Side-chain replacements in a nanobody designed against an Hpt domain protein

The target is an Hpt domain-containing protein from Chitinibacteraceae, and the sequence used may be a single domain of it: MGVEQDALRPALLDAELASVERALTEVRMQIGMDLRAELLGAFLPLLQETMQRLPVALAAGEAEQAVRYAHKLKGAALQLGAGQLADGCRQIEAAARGGLLDTAAAALPRVLQLGHGLLSRLKSQ

The binder is a nanobody (VHH) with this starting sequence: QVQLVESGGGLVQAGDSLRLSCAASGLTSGLEFMGWFRQAPGREREFVASINDGGFRIYGTDSVKGRFAISRDNAKNTMYLQMNSLKPEDTAVYYCAAARELTLILDWDYWGQGTQVTVSS

Structure prediction before any mutation:
Amino acid sequence: MGVEQDALRPALLDAELASVERALTEVRMQIGMDLRAELLGAFLPLLQETMQRLPVALAAGEAEQAVRYAHKLKGAALQLGAGQLADGCRQIEAAARGGLLDTAAAALPRVLQLGHGLLSRLKSQ
Amino acid sequence: QVQLVESGGGLVQAGDSLRLSCAASGLTSGLEFMGWFRQAPGREREFVASINDGGFRIYGTDSVKGRFAISRDNAKNTMYLQMNSLKPEDTAVYYCAAARELTLILDWDYWGQGTQVTVSS
Repeated sequence: MGVEQDALRPALLDAELASVERALTEVRMQIGMDLRAELLGAFLPLLQETMQRLPVALAAGEAEQAVRYAHKLKGAALQLGAGQLADGCRQIEAAARGGLLDTAAAALPRVLQLGHGLLSRLKSQ
Repeated sequence: QVQLVESGGGLVQAGDSLRLSCAASGLTSGLEFMGWFRQAPGREREFVASINDGGFRIYGTDSVKGRFAISRDNAKNTMYLQMNSLKPEDTAVYYCAAARELTLILDWDYWGQGTQVTVSS
């Protein structure tokens, strides 16, 4: 039975979301300030822009631009506790720095699936 | 080993501007994150702003939004905080912080000694 890679199992997205929510809670507890709106207000627009533009940069062979997008999202993801998203961005960044754009593109689906899941779950509501 | 030195603090009037600087020295390679905190007497330390080496910025409470701007010059290992329209409630010791790998805005590796900002009405 061949299914396309279900690259993001629901449990993996749930674990990533829980890590982000734990990070937001930890910030509130340690600083005494609820910074959820500030942290997400900075993160979500960057995530959305990167998910729109990084695939285009890779498809166009724009390695330097792909490096910049992947690096910036990696740093933001780490600050939000989104470790799996950050790891995917690290793989894309490293491959693109090495000129290995096919390798970078192969790592892209997981980043997009995590990113879309996080965007959907954190954006609303 | 990294040392952080803040400068630019002082006594000003409400409505004035100040620009704080934080210069990093020592083993500065890989300092991906820098940030500002402040602490007024009798209060807990408060997050003001952070910036990573790619220019991703986070600002703290509504009281600083639109008035403060964080920036950094990676070549000089120096971070800045432009503070405009200062209010007496901005009076505090301002601390620079830096980290090589920062998960969240909590676990900073290095801290400066602080610079006093006093805003009189």

The site on the target is mostly helical. It combines a hydrophobic surface, including Val27, Ile31, Leu39 and Leu46, with a more polar stretch from His71 to Gln79. Numbering is sequential along each chain and follows no antibody scheme. All structures and outcomes are computed predictions of the interface, not measurements.

The first variant, D53R, replaces a CDR2 aspartate that lies against target His71 and hydrogen-bonds to it. Following D53R, the nanobody is predicted to bind more weakly than its parent, the best design so far. Arg53 cannot be placed reliably, but a long cation is probably a poor substitute for a short hydrogen-bond acceptor.

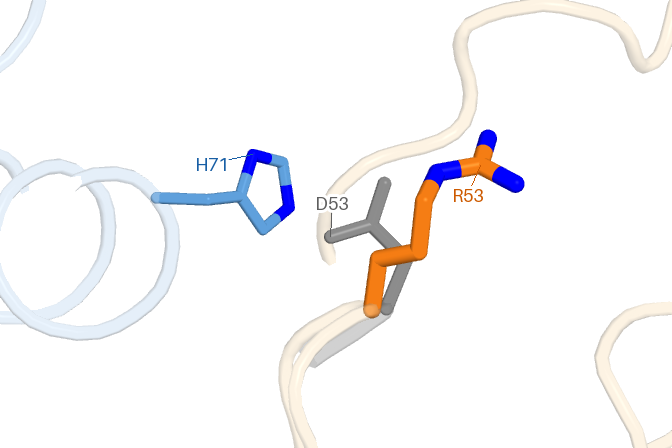
D53R beside target His71, with the old side chain gray, the new one orange and the target blue. In every panel, a dashed line is a polar contact in that particular model; the description keeps to bonds found in a majority of the models.

N52L alters the adjacent asparagine, which grazes target Lys72, Gly75 and Ala76. In silico, the replacement looks like a downgrade. No dependable pose emerges, so the contacts offer no explanation.

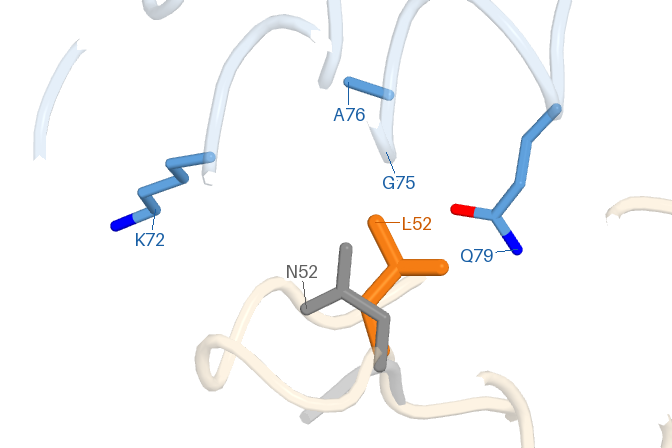
N52L laid onto the parent's pose, with target Lys72, Gly75, Ala76 and Gln79.

L104N and L106V change two CDR3 leucines, the first resting on target Ala23 and Glu26, the second on Glu26, Val27, Gln30 and Ile31. Predicted binding is up against the parent, and both replacements are carried forward. Asn104 hydrogen-bonds to Glu26, while Val106 keeps the other three contacts of the leucine it replaces. Less hydrocarbon beside the charged Glu26 may help, though neither replacement can be credited alone.

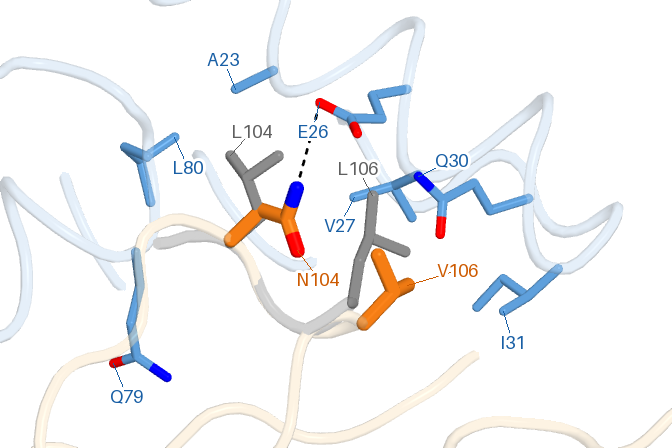
L104N and L106V with target Ala23, Glu26, Val27, Gln30 and Ile31.

N52W and R57I replace CDR2 residues in marginal contact, Asn52 with target Lys72, Gly75 and Ala76, and Arg57 with Ala42. With both in place, the nanobody is expected to bind about as strongly as before, and the parent stays. Trp52 hydrogen-bonds to the backbone of target His71 and lies against His71, Lys74 and Gly75, while Ile57 remains peripheral. Binder Glu32 loses its salt bridge to Lys74 and Asp53 its packing on His71, which may cancel the gains.

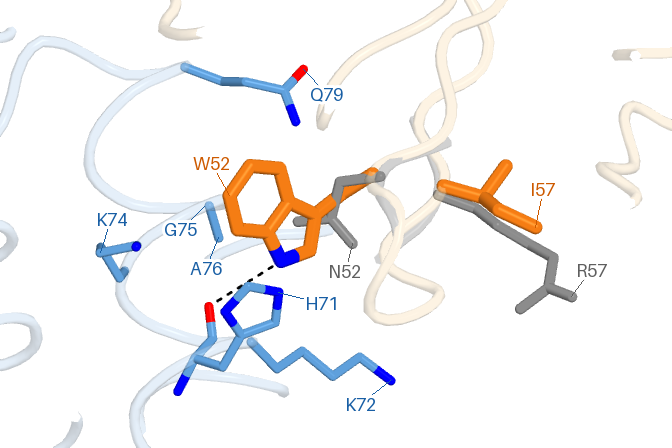
N52W and R57I with target His71, Lys72, Lys74, Gly75 and Ala76.

E32Y replaces the CDR1 glutamate that pairs with target Lys74. Computationally, this looks like a large downgrade. The pose is uncertain, but a neutral tyrosine cannot form the salt bridge, which is the likely cost.

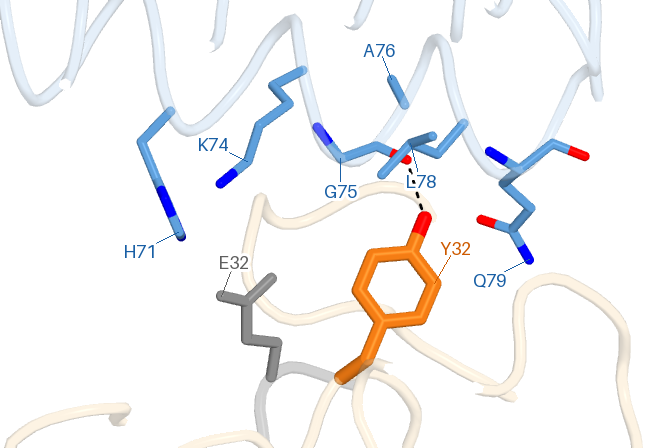
E32Y with target His71, Lys74 and neighboring residues.

D53R is next made in the current parent, where Asp53 still contacts and hydrogen-bonds to target His71. Modelled binding is sharply down. Again there is no trustworthy pose, and loss of the His71 interaction remains a plausible cause.

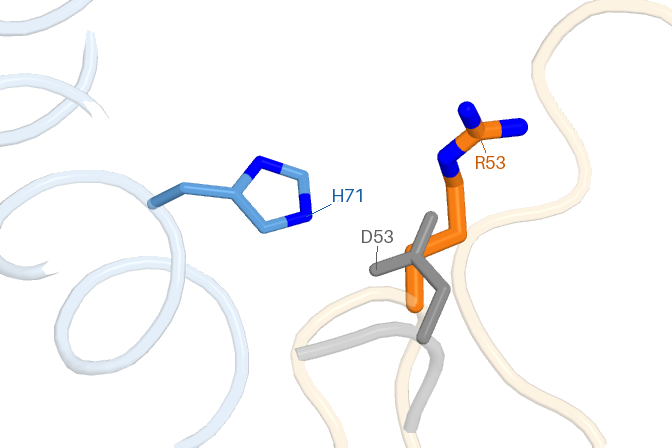
D53R with target His71.

D53Y exchanges the same partner of target His71 for an aromatic residue. Following this replacement, predicted binding is weaker. Tyr53 has no reliable placement, but the losses with both arginine and tyrosine suggest a need for a short, acidic side chain.

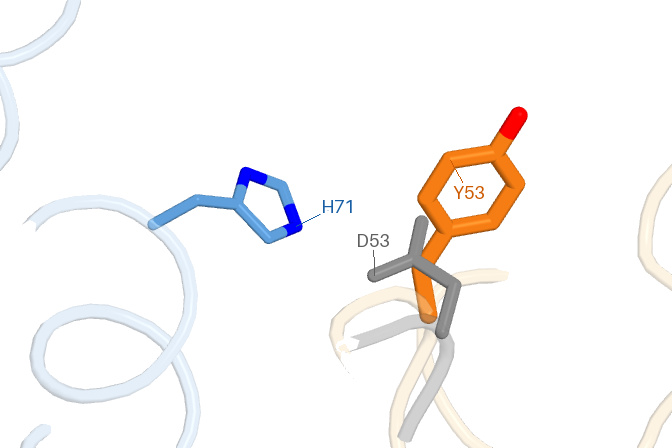
D53Y with target His71.

F33Y and Y59K are made together. Phe33 in CDR1 sits against target Gly75 and Gln79, whereas Tyr59 in CDR2 only brushes Glu38. In the model, the pair looks like a major downgrade. The bound arrangement is unresolved. An added hydroxyl may crowd position 33, but the lysine could also be responsible.

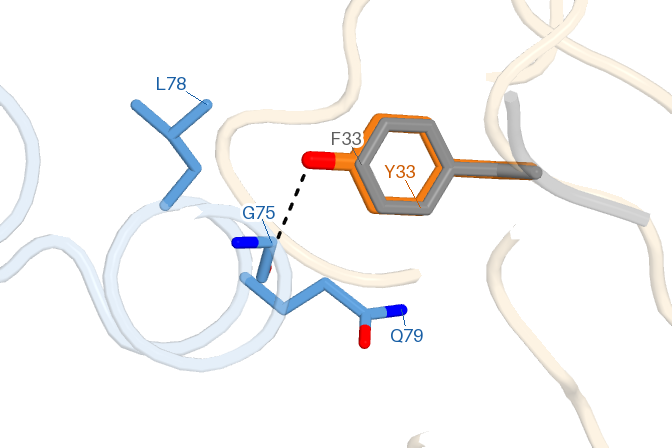
F33Y with target Gly75, Leu78 and Gln79.

G54F and N104I replace a CDR2 glycine that skims target His71 and Lys72, and the asparagine bonded to target Glu26. Computed binding is down relative to the parent. Phe54 reaches target Arg68 and His71, and Ile104 lies against Ala23 and Glu26 without the hydrogen bond. Either bulk at 54 or lost polarity at 104 could outweigh the new packing.

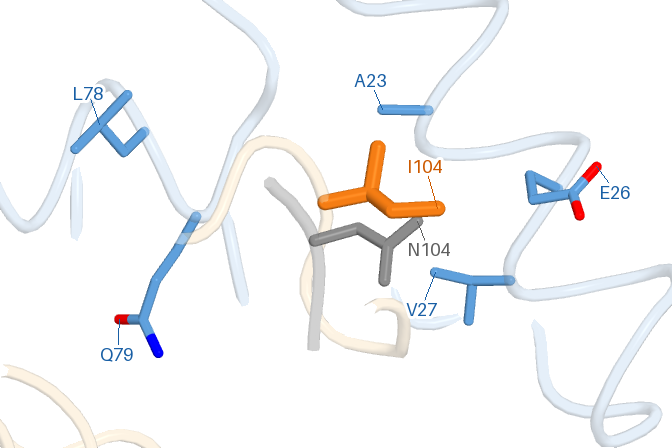
N104I with target Ala23, Glu26 and Val27.

G54S alone gives a small polar side chain to that glycine, at the fringe of target His71 and Lys72. Following G54S, the nanobody is predicted to bind much more strongly, and this variant becomes the parent. Ser54 settles against Lys72, probably filling a small gap without crowding its neighbors.

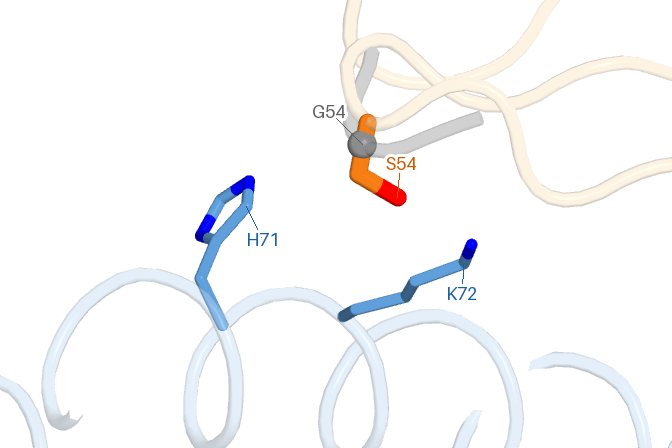
G54S with target His71 and Lys72.

F56I and E101I come next. Phe56 in CDR2 contacts target Ala42, Phe43, Leu46, Lys72 and Ala76, while Glu101 in CDR3 has no persistent partner. In silico, the variant looks like a severe downgrade. Ile56 retains only Lys72, and Ile101 gains no stable contact. Lost hydrophobic packing at 56 is the likelier cause, although the two effects are not separated.

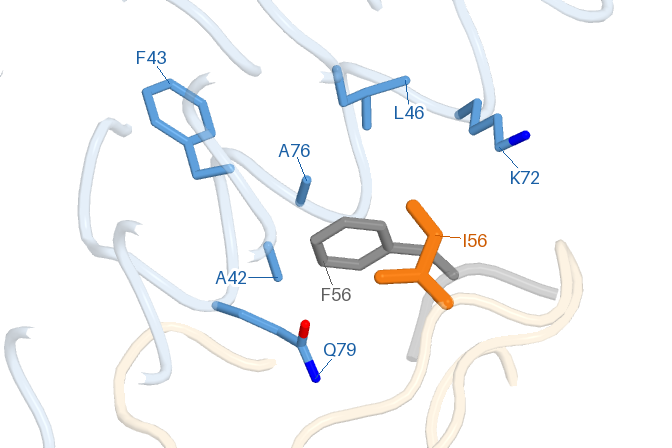
F56I with target Ala42, Phe43, Leu46, Lys72 and Ala76.

E101D shortens the same unengaged glutamate while keeping its charge. Predicted binding is up on the parent, and the replacement is retained. Asp101 makes only glancing contact with target Leu78, too little to explain the gain.

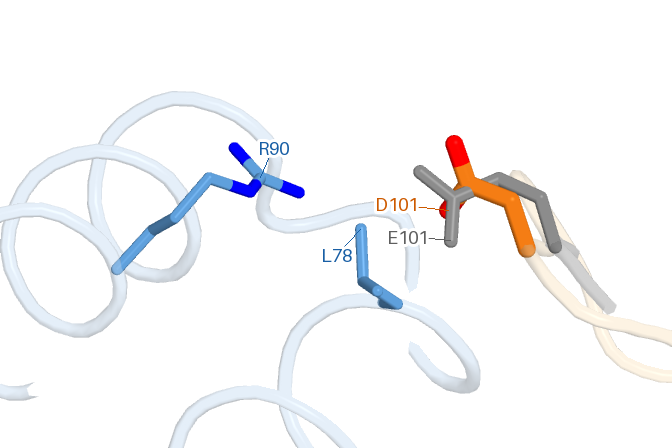
E101D with target Leu78 and Arg90.

F56D puts a carboxylate in place of the ring, which in this parent touches target Ala42, Leu46, Lys72 and Ala76. After the replacement, binding is expected to be far weaker. No reliable pose is found, but burying a charge in this largely nonpolar patch is probably costly, even with Lys72 nearby.

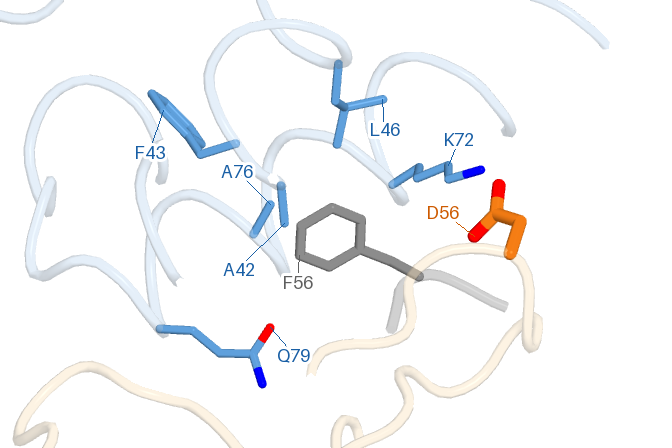
F56D laid onto the parent's pose, with target Ala42, Leu46, Lys72 and Ala76.

F56L offers those same four target residues a smaller hydrophobic side chain. By computation, it looks like a downgrade. Leu56 keeps Ala42 and Ala76 but misses Leu46 and Lys72. Binder Ile58 picks up target Glu38 and Ala42, while binder Asn52 loses the hydrogen bond it makes to target Gln79 in the parent. Hydrophobicity alone seems insufficient without the reach of the ring.

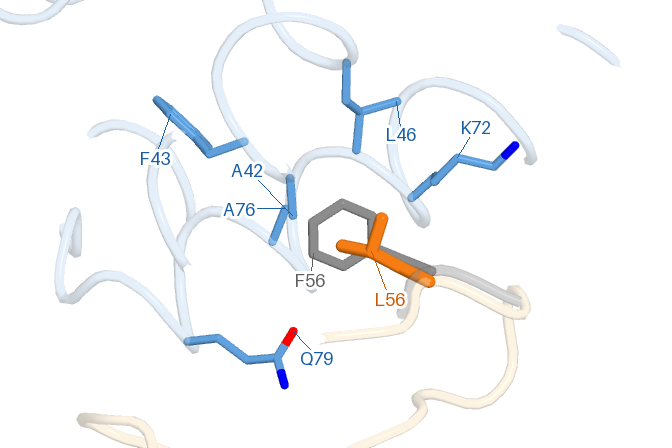
F56L with target Ala42, Leu46, Lys72 and Ala76.

N104L restores the original leucine where Asn104 now rests on target Ala23, without its earlier bond to Glu26. Modelled binding is far below that of the parent. Leu104 touches both Ala23 and Glu26, and contacts shift elsewhere. Binder Phe47 and Ile105 gain target Ile31, and Phe56 gains Phe43. Binder Phe33 loses target Leu78, Phe47 loses Met33, and Ser50 loses its hydrogen bond to Gln79. Leucine may therefore seat the whole nanobody less favorably, despite the added packing.

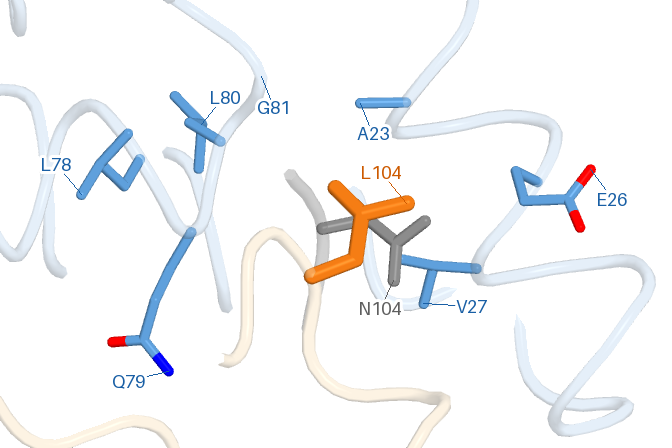
N104L with target Ala23, Glu26, Val27, Leu78 and Gln79.

The best design carries G54S, E101D, L104N and L106V. Its interface is modelled with confidence, and it is predicted to bind far better than the starting nanobody. Its sequence is: QVQLVESGGGLVQAGDSLRLSCAASGLTSGLEFMGWFRQAPGREREFVASINDSGFRIYGTDSVKGRFAISRDNAKNTMYLQMNSLKPEDTAVYYCAAARDLTNIVDWDYWGQGTQVTVSS

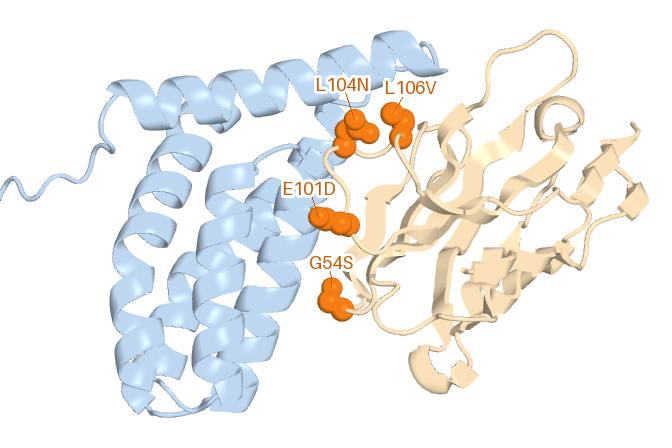
The final complex, with the target pale blue, the binder pale orange and side chains that differ from the start as orange spheres.

For this target, the predictions favor compact polar side chains along the helix from His71 to Gln79. Binder Glu32 pairs with target Lys74, Asp53 bonds to His71, Ser54 fits against Lys72, and Ser50 and Asn52 bond to Gln79. They also favor phenylalanine at binder position 56, spanning target Ala42, Leu46, Lys72 and Ala76. Binder Phe33, Phe47, Ile58, Ile105 and Val106 supply further packing, though none is tested alone. In CDR3, asparagine is preferred to leucine at 104, and aspartate to glutamate at 101.

The predictions argue against removing the acids at 32 and 53, shrinking or charging position 56, and placing leucine at 52 or 104. Extra hydrophobic contact brings no predicted benefit in the variants that give up a hydrogen bond or salt bridge along with it.